User: How can a small protein grip a site made largely of loops, where prolines and exposed backbone lie among charged side chains? The target is the Nif3-like dinuclear metal center hexameric protein from Cellvibrionales, and the design is an 85-residue minibinder.

Target: MAVGRDELRTVLDSELRVSAFKDYCPNGLQVEGRDEINVLVSGVTACQALLDRAVALEADAVLVHHGYFWRGEDERLVGMKAKRIRTLLEAGISLFAYHLPLDCHPTLGNNAGLARAMGLQRWQGIDPENTTHPVFCGAFDEGTSLSDIVGRLEHELQREALVVGDPDWVIRSAAWCTGGGQGYIDEAASYGAELFITGEVSEQTIHVAREQGLAFVAAGHHATERFGARSLGQWIAERFGIDHHFVDIDNPA

Starting binder: MKFKLVPAQVSDLPEEEVEKAAKKLAEKVNKLYEEGKLTLALPIRLKLPENGEIYGQVQRYKGKLYVTFQIETEKGVAMGALKLE

Modelled complex:
């Protein structure tokens, strides 16, 4: 079974509503490879190790959350970027990258995946009028403690998290943003969340959590962003009947 | 003031189907609001044809009042909001 490269591009750009997003990189097909896709490799970031694995797996396409051509990036194809792109071009492999659209997808996206990892049954974007805003929110059942939420997250993510707050606090309201969303902690506090979860932490994040009286969890940028690429890759494989391999290149950030 | 549909931006379902379900929710929400029975603590649930369901929850955001909703059917999922205006 196979899907055309341009058909896949059109389907994904539509499903992820790419045109609605203002982003820091081009979303969609970033590097053009062969026309037909039978084997798809997905991962978090289009690093050299992922690309080498894709070549070994005879991939026709690679799907990532973190691709290339970020705003402010040196435009020249030199050094590390040149080596990565040469690998793709020489192997005839297409690169698809979906950043904010894949964070925000309500069921396949990174924030939806994190909601499931915490054990939530329902979640939504925190801004009801802006579905491109990457902060999500949801509610836990009565009697759910911070320590229970953290225990479930660490199990699902297979890593330790940084935790601020009393482990015995009962959490009813949470907000989250996967990856580097620590800057949204003030919005989470203003919303009334009792817990804010993200991937990264800045030194001042801890002071905000303590002074605003909300719990904070940094669960890993990489760990919280495996969900989107893996789920989307699986969705593609089921929809088009192609082979899919999610490849996790270890990253402790 | 009445709760009115914010244009749905995330849906696996046809727009017309989402609008129809959202109108049913809006009727119930507005009745509860007029009767003083709409509370932040209570979810609102309605059954839809073909084993579908719409789930609504009262939410405040930046000083405005909404009922955010999720529609689940065998054909797919939609998410949206009603806004008090």
């Amino acid at each position: 079974m196979a899907v055309g490269r341009d058909e896949l591009r059109t389907v994904l750009d539509s499903e992820l509503r790419v045109s609605a997003f203002k982003d820091y990189c081009p979303n969609g097909l970033q590097v053009e490879g062969r026309d037909e896709i039978n084997v798809l490799v997905s991962g978090v970031t289009a690093c050299q190790a992922l690309l080498d694995r894709a070549v070994a797996l005879e991939a026709d396409a690679v799907l990532v959350h973190h691709g290339y051509f970020w705003r402010g990036e040196d435009e020249r194809l030199v050094g590390m970027k040149a080596k990565r792109i040469r690998t793709l071009l020489e192997a005839g492999i297409s690169l698809f990258a979906y950043h904010l659209p894949l964070d925000c997808h309500p069921t396949l996206g990174n924030n939806a995946g994190l909601a499931r990892a915490m054990g939530l049954q329902r979640w939504q974007g925190i801004d009801p009028e802006n579905t491109t805003h990457p902060v999500f929110c949801g509610a836990f059942d009565e009697g759910t403690s911070l320590s229970d939420i953290v225990g479930r997250l660490e199990h699902e993510l297979q890593r330790e998290a940084l935790v601020v707050g009393d482990p015995d606090w009962v959490i009813r309201s949470a907000a989250w943003c996967t990856g580097g969303g620590q800057g949204y902690i003030d919005e989470a506090a203003s919303y009334g969340a009792e817990l804010f979860i993200t991937g990264e932490v800045s030194e001042q994040t801890i002071h905000v959590a303590r002074e605003q009286g909300l719990a904070f969890v940094a669960a890993g940028h990489h760990a919280t962003e495996r969900f989107g690429a893996r789920s989307l890759g699986q969705w593609i494989a089921e929809r088009f009947g192609i082979d899919h391999h999610f490849v996790d290149i270890d990253n402790p950030a | 003031m009445k709760f009115k549909l914010v244009p749905a931006q995330v849906s696996d379902l046809p727009e017309e189907e989402v609008e129809k379900a959202a109108k049913k929710l809006a009727e119930k929400v507005n009745k509860l609001y007029e009767e003083g029975k709409l509370t932040l603590a209570l979810p609102i649930r309605l059954k839809l044809p073909e084993n579908g369901e719409i789930y609504g929850q009262v939410q405040r955001y930046k000083g405005k009042l909404y009922v955010t909703f999720q529609i689940e059917t065998e054909k797919g999922v939609a998410m949206g909001a009603l806004k008090l205006e």

Model: It has to cover nonpolar patches while finding partners for the polar groups it takes out of water. The starting binder does this mostly from four strands, with its Y61 and Y66 against the target loop from I126 to E129. Every structure here, and every verdict on whether binding rises, falls or holds, is computed rather than measured. Each mutant is made from and compared with the working design, the best so far.

User: What does Y61F+A81R do, on strands 2 and 4?

Model: It ranks far worse. Binder Y61 lies against target I126, D127 and P128 and hydrogen-bonds to E187, while binder A81 just grazes P128. Phenylalanine lacks the bonding hydroxyl, and arginine adds bulk and charge. Either could matter, but the mutant cannot be placed reliably on the target.

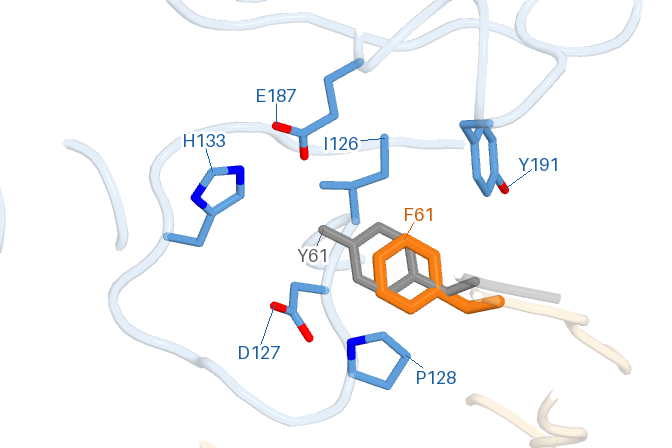
Y61F near target I126, D127, P128 and E187, with the old side chain gray, the new one orange and target residues blue. These views use one predicted model apiece and draw its polar contacts as dashes; the text follows the consensus of the predictions, so the two can differ.

User: And K83H, on strand 4?

Model: That edit is expected to hurt. Binder K83 forms a salt bridge with target E129, which the shorter, mostly neutral histidine hardly reaches. A new hydrogen bond from binder T68 to target Q124 apparently cannot compensate.

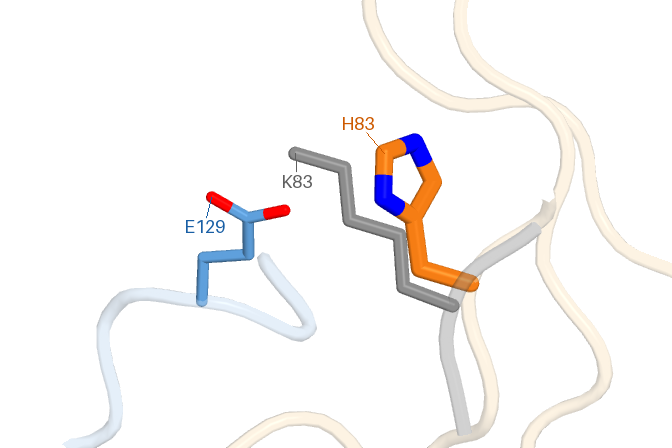
K83H beside target E129.

User: What about the loop edit R45F?

Model: It ranks about the same and is not kept. Binder R45 sits near target R122, both positive. Phenylalanine removes that pairing but only brushes R122, so the repulsion may cost little.

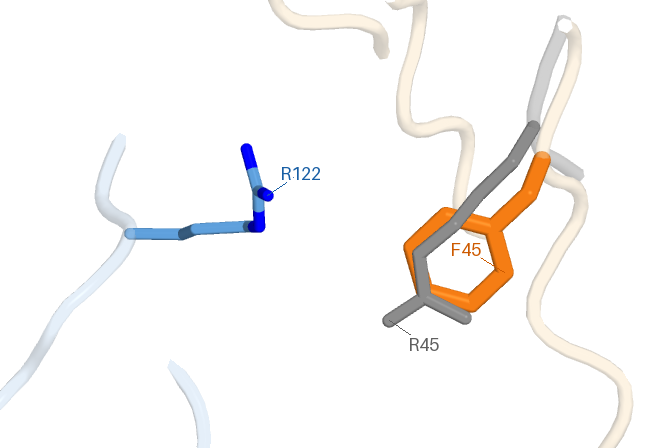
R45F beside target R122.

User: How does R60P+T68I fare, on strands 2 and 3?

Model: The ranking hardly moves, so the starting binder stays. Proline gives up a faint contact with target Y191, and position 68 shifts from target P128 to Q124. Binder Q59 trades its hydrogen bonds to target Q124 and I126 for one to Y191, while binder A8 and M79 gain contacts. Gains and losses may cancel.

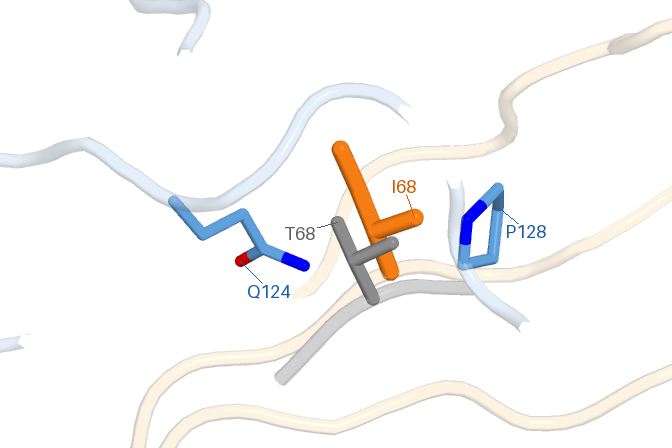
T68I with target Q124 and P128.

User: What happens with D12Q, in a loop?

Model: This mutant ranks better and becomes the working design. Binder D12 puts a negative charge near target E15. Neutral glutamine instead rests against target H105 and T107 and hydrogen-bonds to T107, so it probably both relieves repulsion and improves the fit. Elsewhere, binder A8 meets target E129, and binder T68 and M79 engage target Q124.

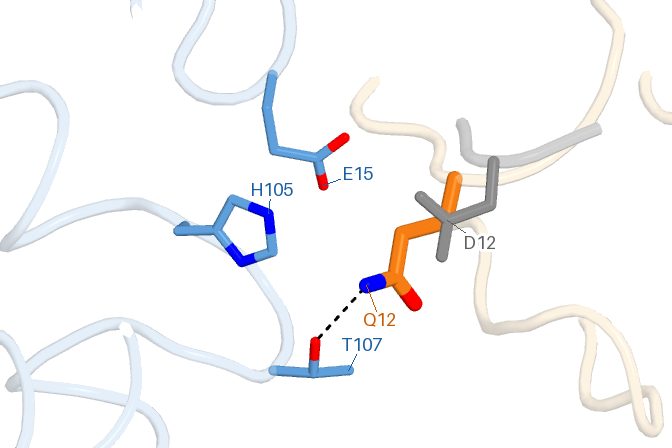
D12Q among target E15, H105 and T107.

User: From there, what of Q12R+Y61R?

Model: The pair is expected to hurt badly. Binder R12 exchanges the contacts with target H105 and T107 for a salt bridge to E15. Binder R61 bridges to target D127 and E187 but leaves I126. New charge pairs seemingly cannot replace the lost fit, though the two edits' effects cannot be separated.

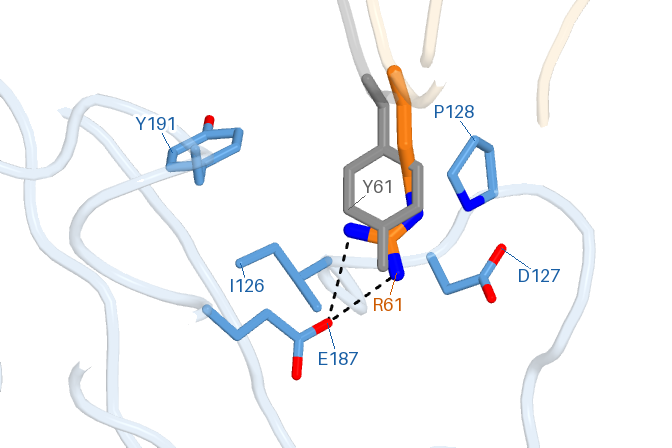
Y61R with target I126, D127, P128 and E187.

User: And G80N+A81G, on strand 4?

Model: It ranks far worse. The light contacts of binder G80 with target Q124 and of binder A81 with target P128 disappear. Farther off, binder A8 leaves target E129, binder Q9 replaces V10 against target T131, and binder Q12 loses its bond to target T107, suggesting that the binder sits differently.

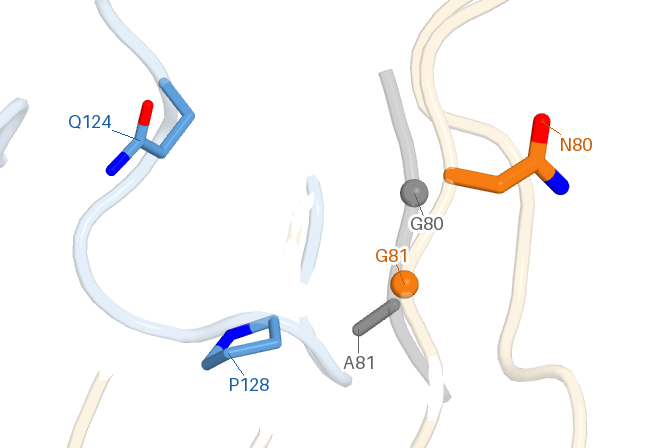
G80N+A81G near target Q124 and P128.

User: What does G80H do alone?

Model: It too ranks far worse. Histidine finds no lasting partner where glycine skims target Q124, and the same distant contacts change. Replacing G80 is therefore enough to cause this pattern, perhaps because a side chain there distorts the binder's sheet.

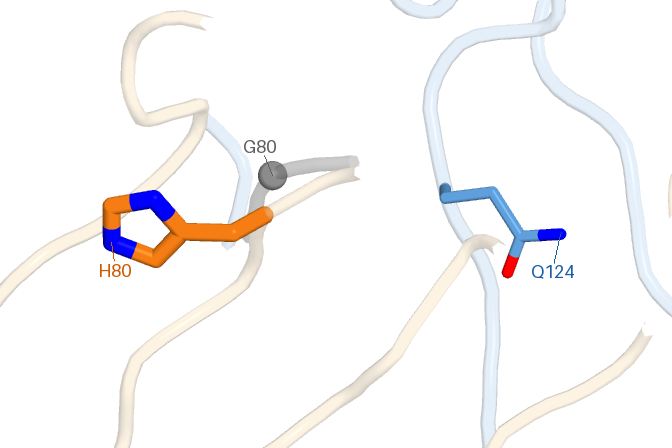
G80H near target Q124.

User: How about Q9V+Y55F, on strands 1 and 2?

Model: This pair is expected to help, and both edits carry forward. Binder Q9 grazes target R17 and T131, whereas valine grazes only T131. Either ring at position 55 lies against target R122. The contacts don't explain the gain; valine's preference for strands might contribute, but neither edit is isolated.

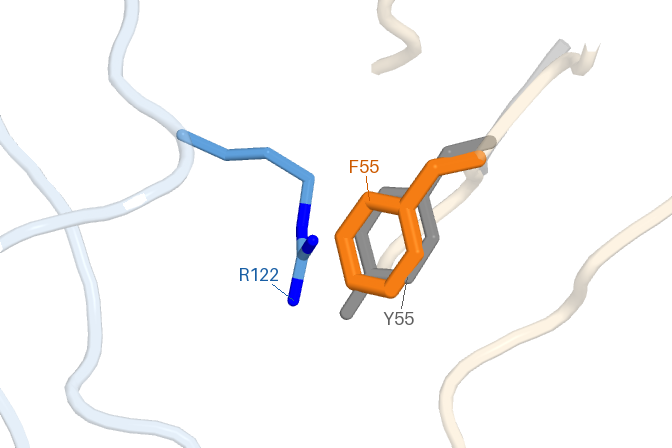
Y55F beside target R122.

User: What comes of Y66H+Q70L, on strand 3?

Model: The mutant ranks far worse. Binder Y66 covers target P128 and E129 and hydrogen-bonds to E129. Histidine keeps the bond but covers only P128, and binder T68 comes away from that proline. Position 70 contacts target R122 either way. The smaller ring is a plausible cause, though leucine may share the blame.

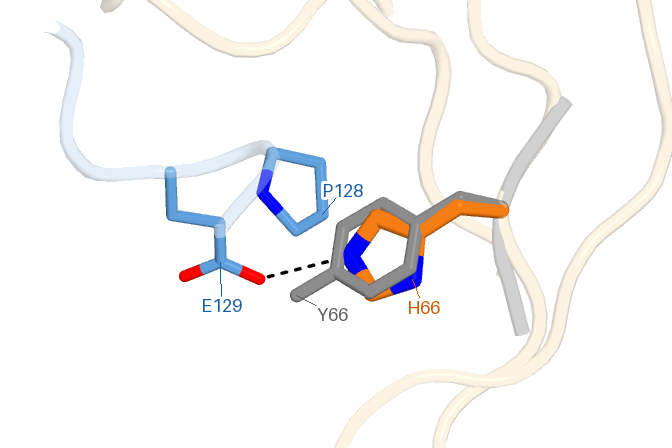
Y66H with target P128 and E129.

User: And Y66N by itself?

Model: It is expected to hurt greatly. Asparagine still meets target P128 but neither covers nor bonds to E129. Binder T68 again leaves P128, and binder Q12 loses its bond to target T107. Position 66 appears to need tyrosine's reach and broad face.

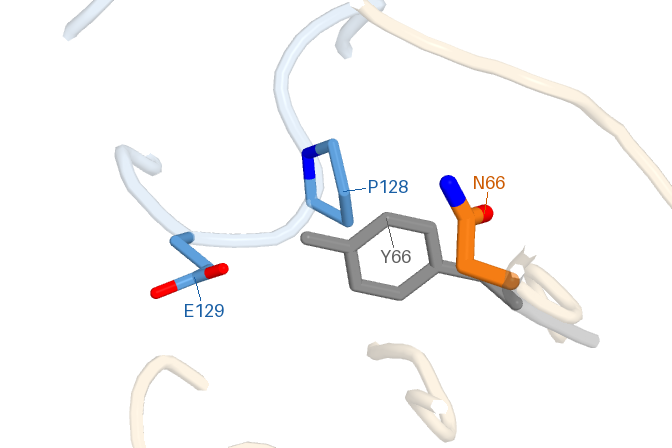
Y66N with target P128 and E129.

User: What does Q12H+T68R give?

Model: It ranks about level, so the working design stands. Binder H12 hydrogen-bonds to target E15 and H105 instead of T107. Binder R68 lies along target Q124 and P128, replacing threonine's bond to Q124 with bonds to the backbone of G125 and I126. Binder V77 loses touch with target T107. This looks like an even exchange of polar contacts.

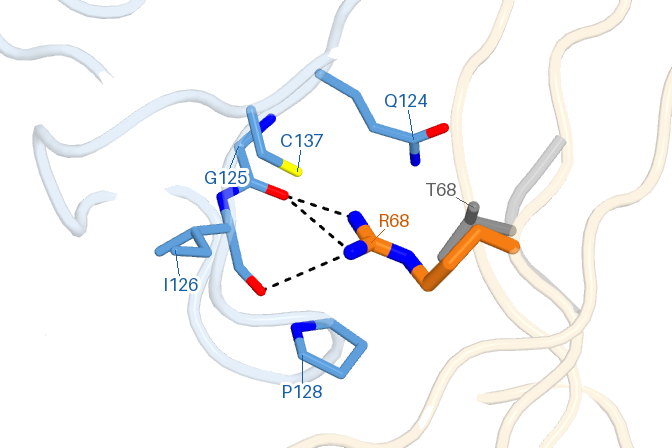
T68R with target Q124, G125, I126 and P128.

User: What about Q59V, on strand 2?

Model: It ranks better and joins the working design. Binder Q59 hydrogen-bonds to target Q124 and the I126 backbone and leans on Y191, while valine keeps only a slight touch with Y191. The contacts don't account for this result. Possibly those bonds scarcely repay the cost of stripping water from glutamine, or valine steadies the strand.

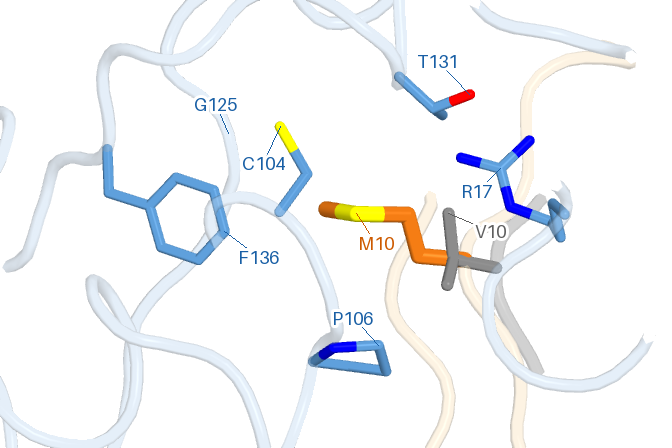
V10M with target P106, T131 and F136.

User: How does P7S+G56P do?

Model: That comparison needs the two preceding mutants in their proper order, beginning with V10M+K83N, on strands 1 and 4, made before Q59V is adopted. It ranks far worse than the working design of that stage. Methionine keeps valine's contacts with target P106 and T131 and adds F136, but binder N83 loses the salt bridge to target E129, which binder K64 takes up. Given K83H, losing the lysine is a likely contributor, although methionine may also cost something. Q59V follows and is kept.

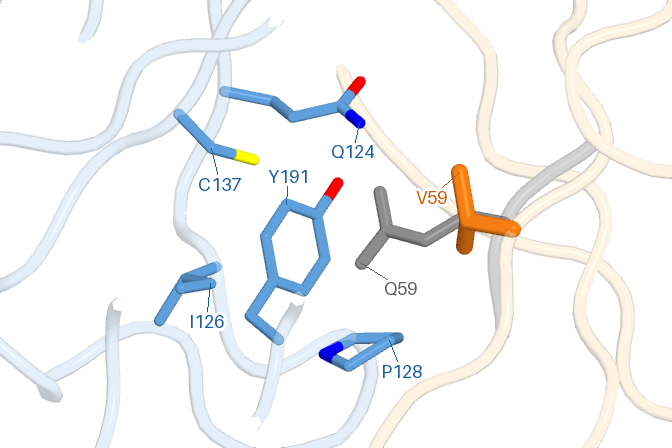
Q59V with target Q124, I126 and Y191.

User: With Q59V in place, then, what of P7S+G56P, on strands 1 and 2?

Model: It is expected to help, and both edits are kept. Binder P7 has no lasting target contact, whereas serine's hydroxyl can donate a hydrogen bond, and S7 bonds to the backbone of target P128. Strand 1 seems to shift: binder V9 settles against target R17, P106 and T131 as binder A8 and V10 lose their contacts. Position 56 has no stable target contact either way, but proline could reshape the binder, so the credit stays with the pair.

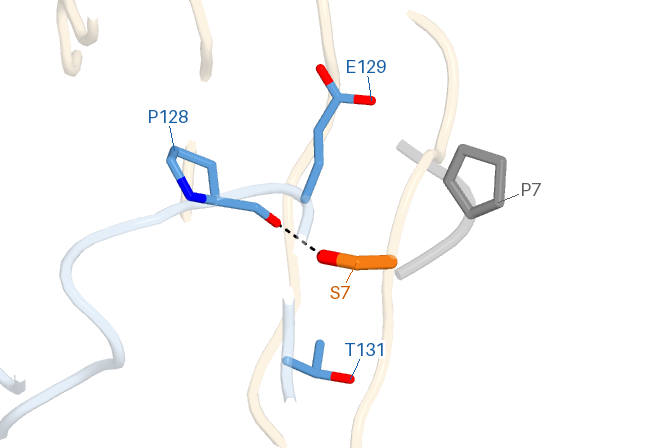
P7S near target P128, E129 and T131.

User: And Y66A+F69L, on strand 3?

Model: That mutant ranks far worse, with no dependable bound structure. Alanine removes the ring that covers target P128 and E129, consistent with the other Y66 replacements. Binder F69 only skims target Q124, but changing it could affect the fold.

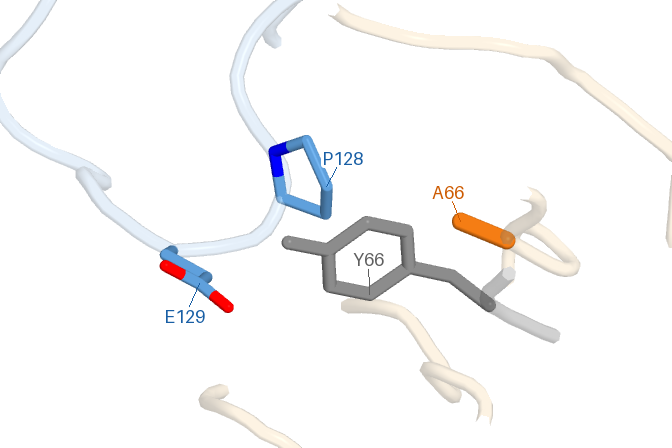
Y66A with target P128 and E129.

User: What happens with F55N+K83Y?

Model: These edits are expected to hurt severely. They remove the binder's ring against target R122 and its positive charge beside target E129. The mutant's placement is too uncertain to read new contacts, and either loss could contribute.

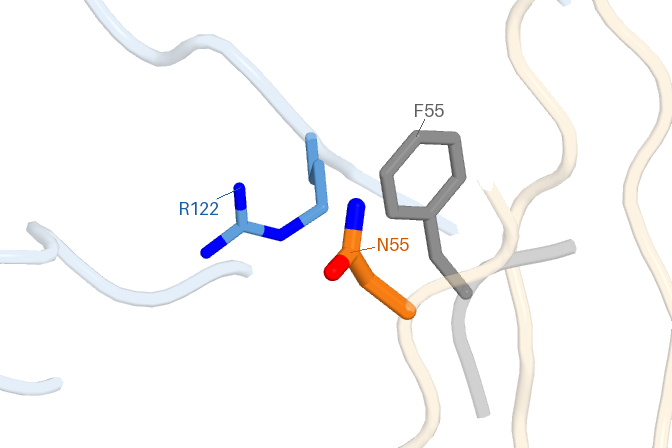
F55N near target R122.

User: How about A81F, on strand 4?

Model: It ranks far worse. Binder A81 now rests on target P128, and phenylalanine reaches both P128 and Q124. However, binder T68 loses its contact with P128 and its bond to Q124, and binder E72 no longer lies against target R122. Despite a new bond from binder Q70 to the backbone of target W123, the ring probably crowds its neighbours.

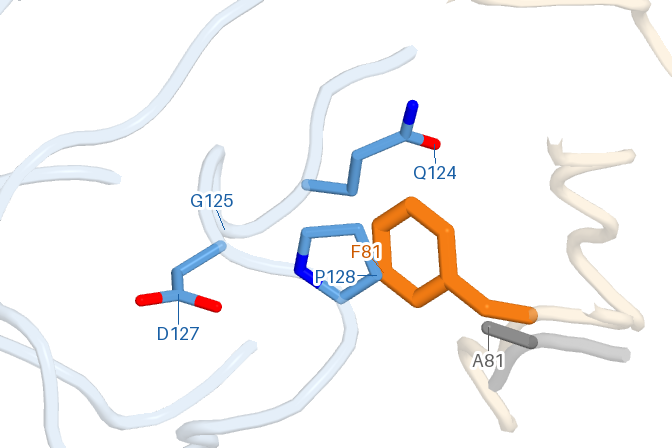
A81F with target Q124, G125, D127 and P128.

User: Which design comes out best overall?

Model: The one carrying P7S+Q9V+D12Q+Y55F+G56P+Q59V. It ranks far better than the start, and its interface is predicted with confidence.

Final binder: MKFKLVSAVVSQLPEEEVEKAAKKLAEKVNKLYEEGKLTLALPIRLKLPENGEIFPQVVRYKGKLYVTFQIETEKGVAMGALKLE

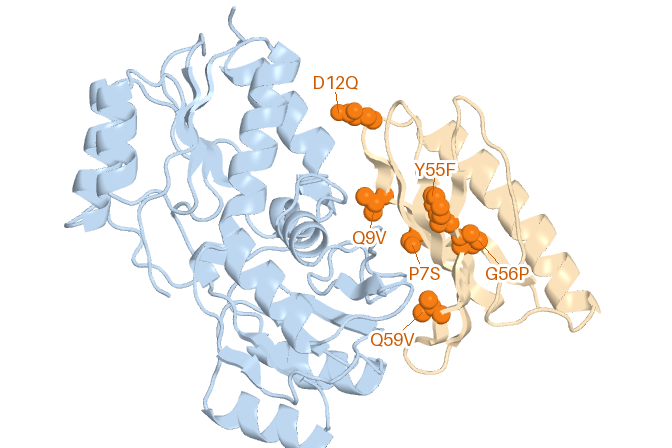
The final complex, with the target pale blue, the binder pale orange and side chains that differ from the start as orange spheres.

User: What does this target want from a binder?

Model: The predictions favor a close fit around target P128 and E129. Binder tyrosines 61 and 66 supply broad rings and hydrogen bonds to target E187 and E129 respectively, and binder K83 supplies a positive partner for E129. Binder 81 is best kept small, and 80 as glycine.

Around that centre, the favored binder has S7 bonding to target backbone, V9 against target P106 and T131, and F55 and E72 beside target R122. It has a neutral polar residue at 12, near target E15, and valine at 59.

The predictions argue against an acid at binder 12, smaller side chains at 66, loss of the charge at 83 and bulk at 80 or 81. Extra salt bridges or hydrogen bonds do not by themselves improve predicted binding, especially when they displace existing packing.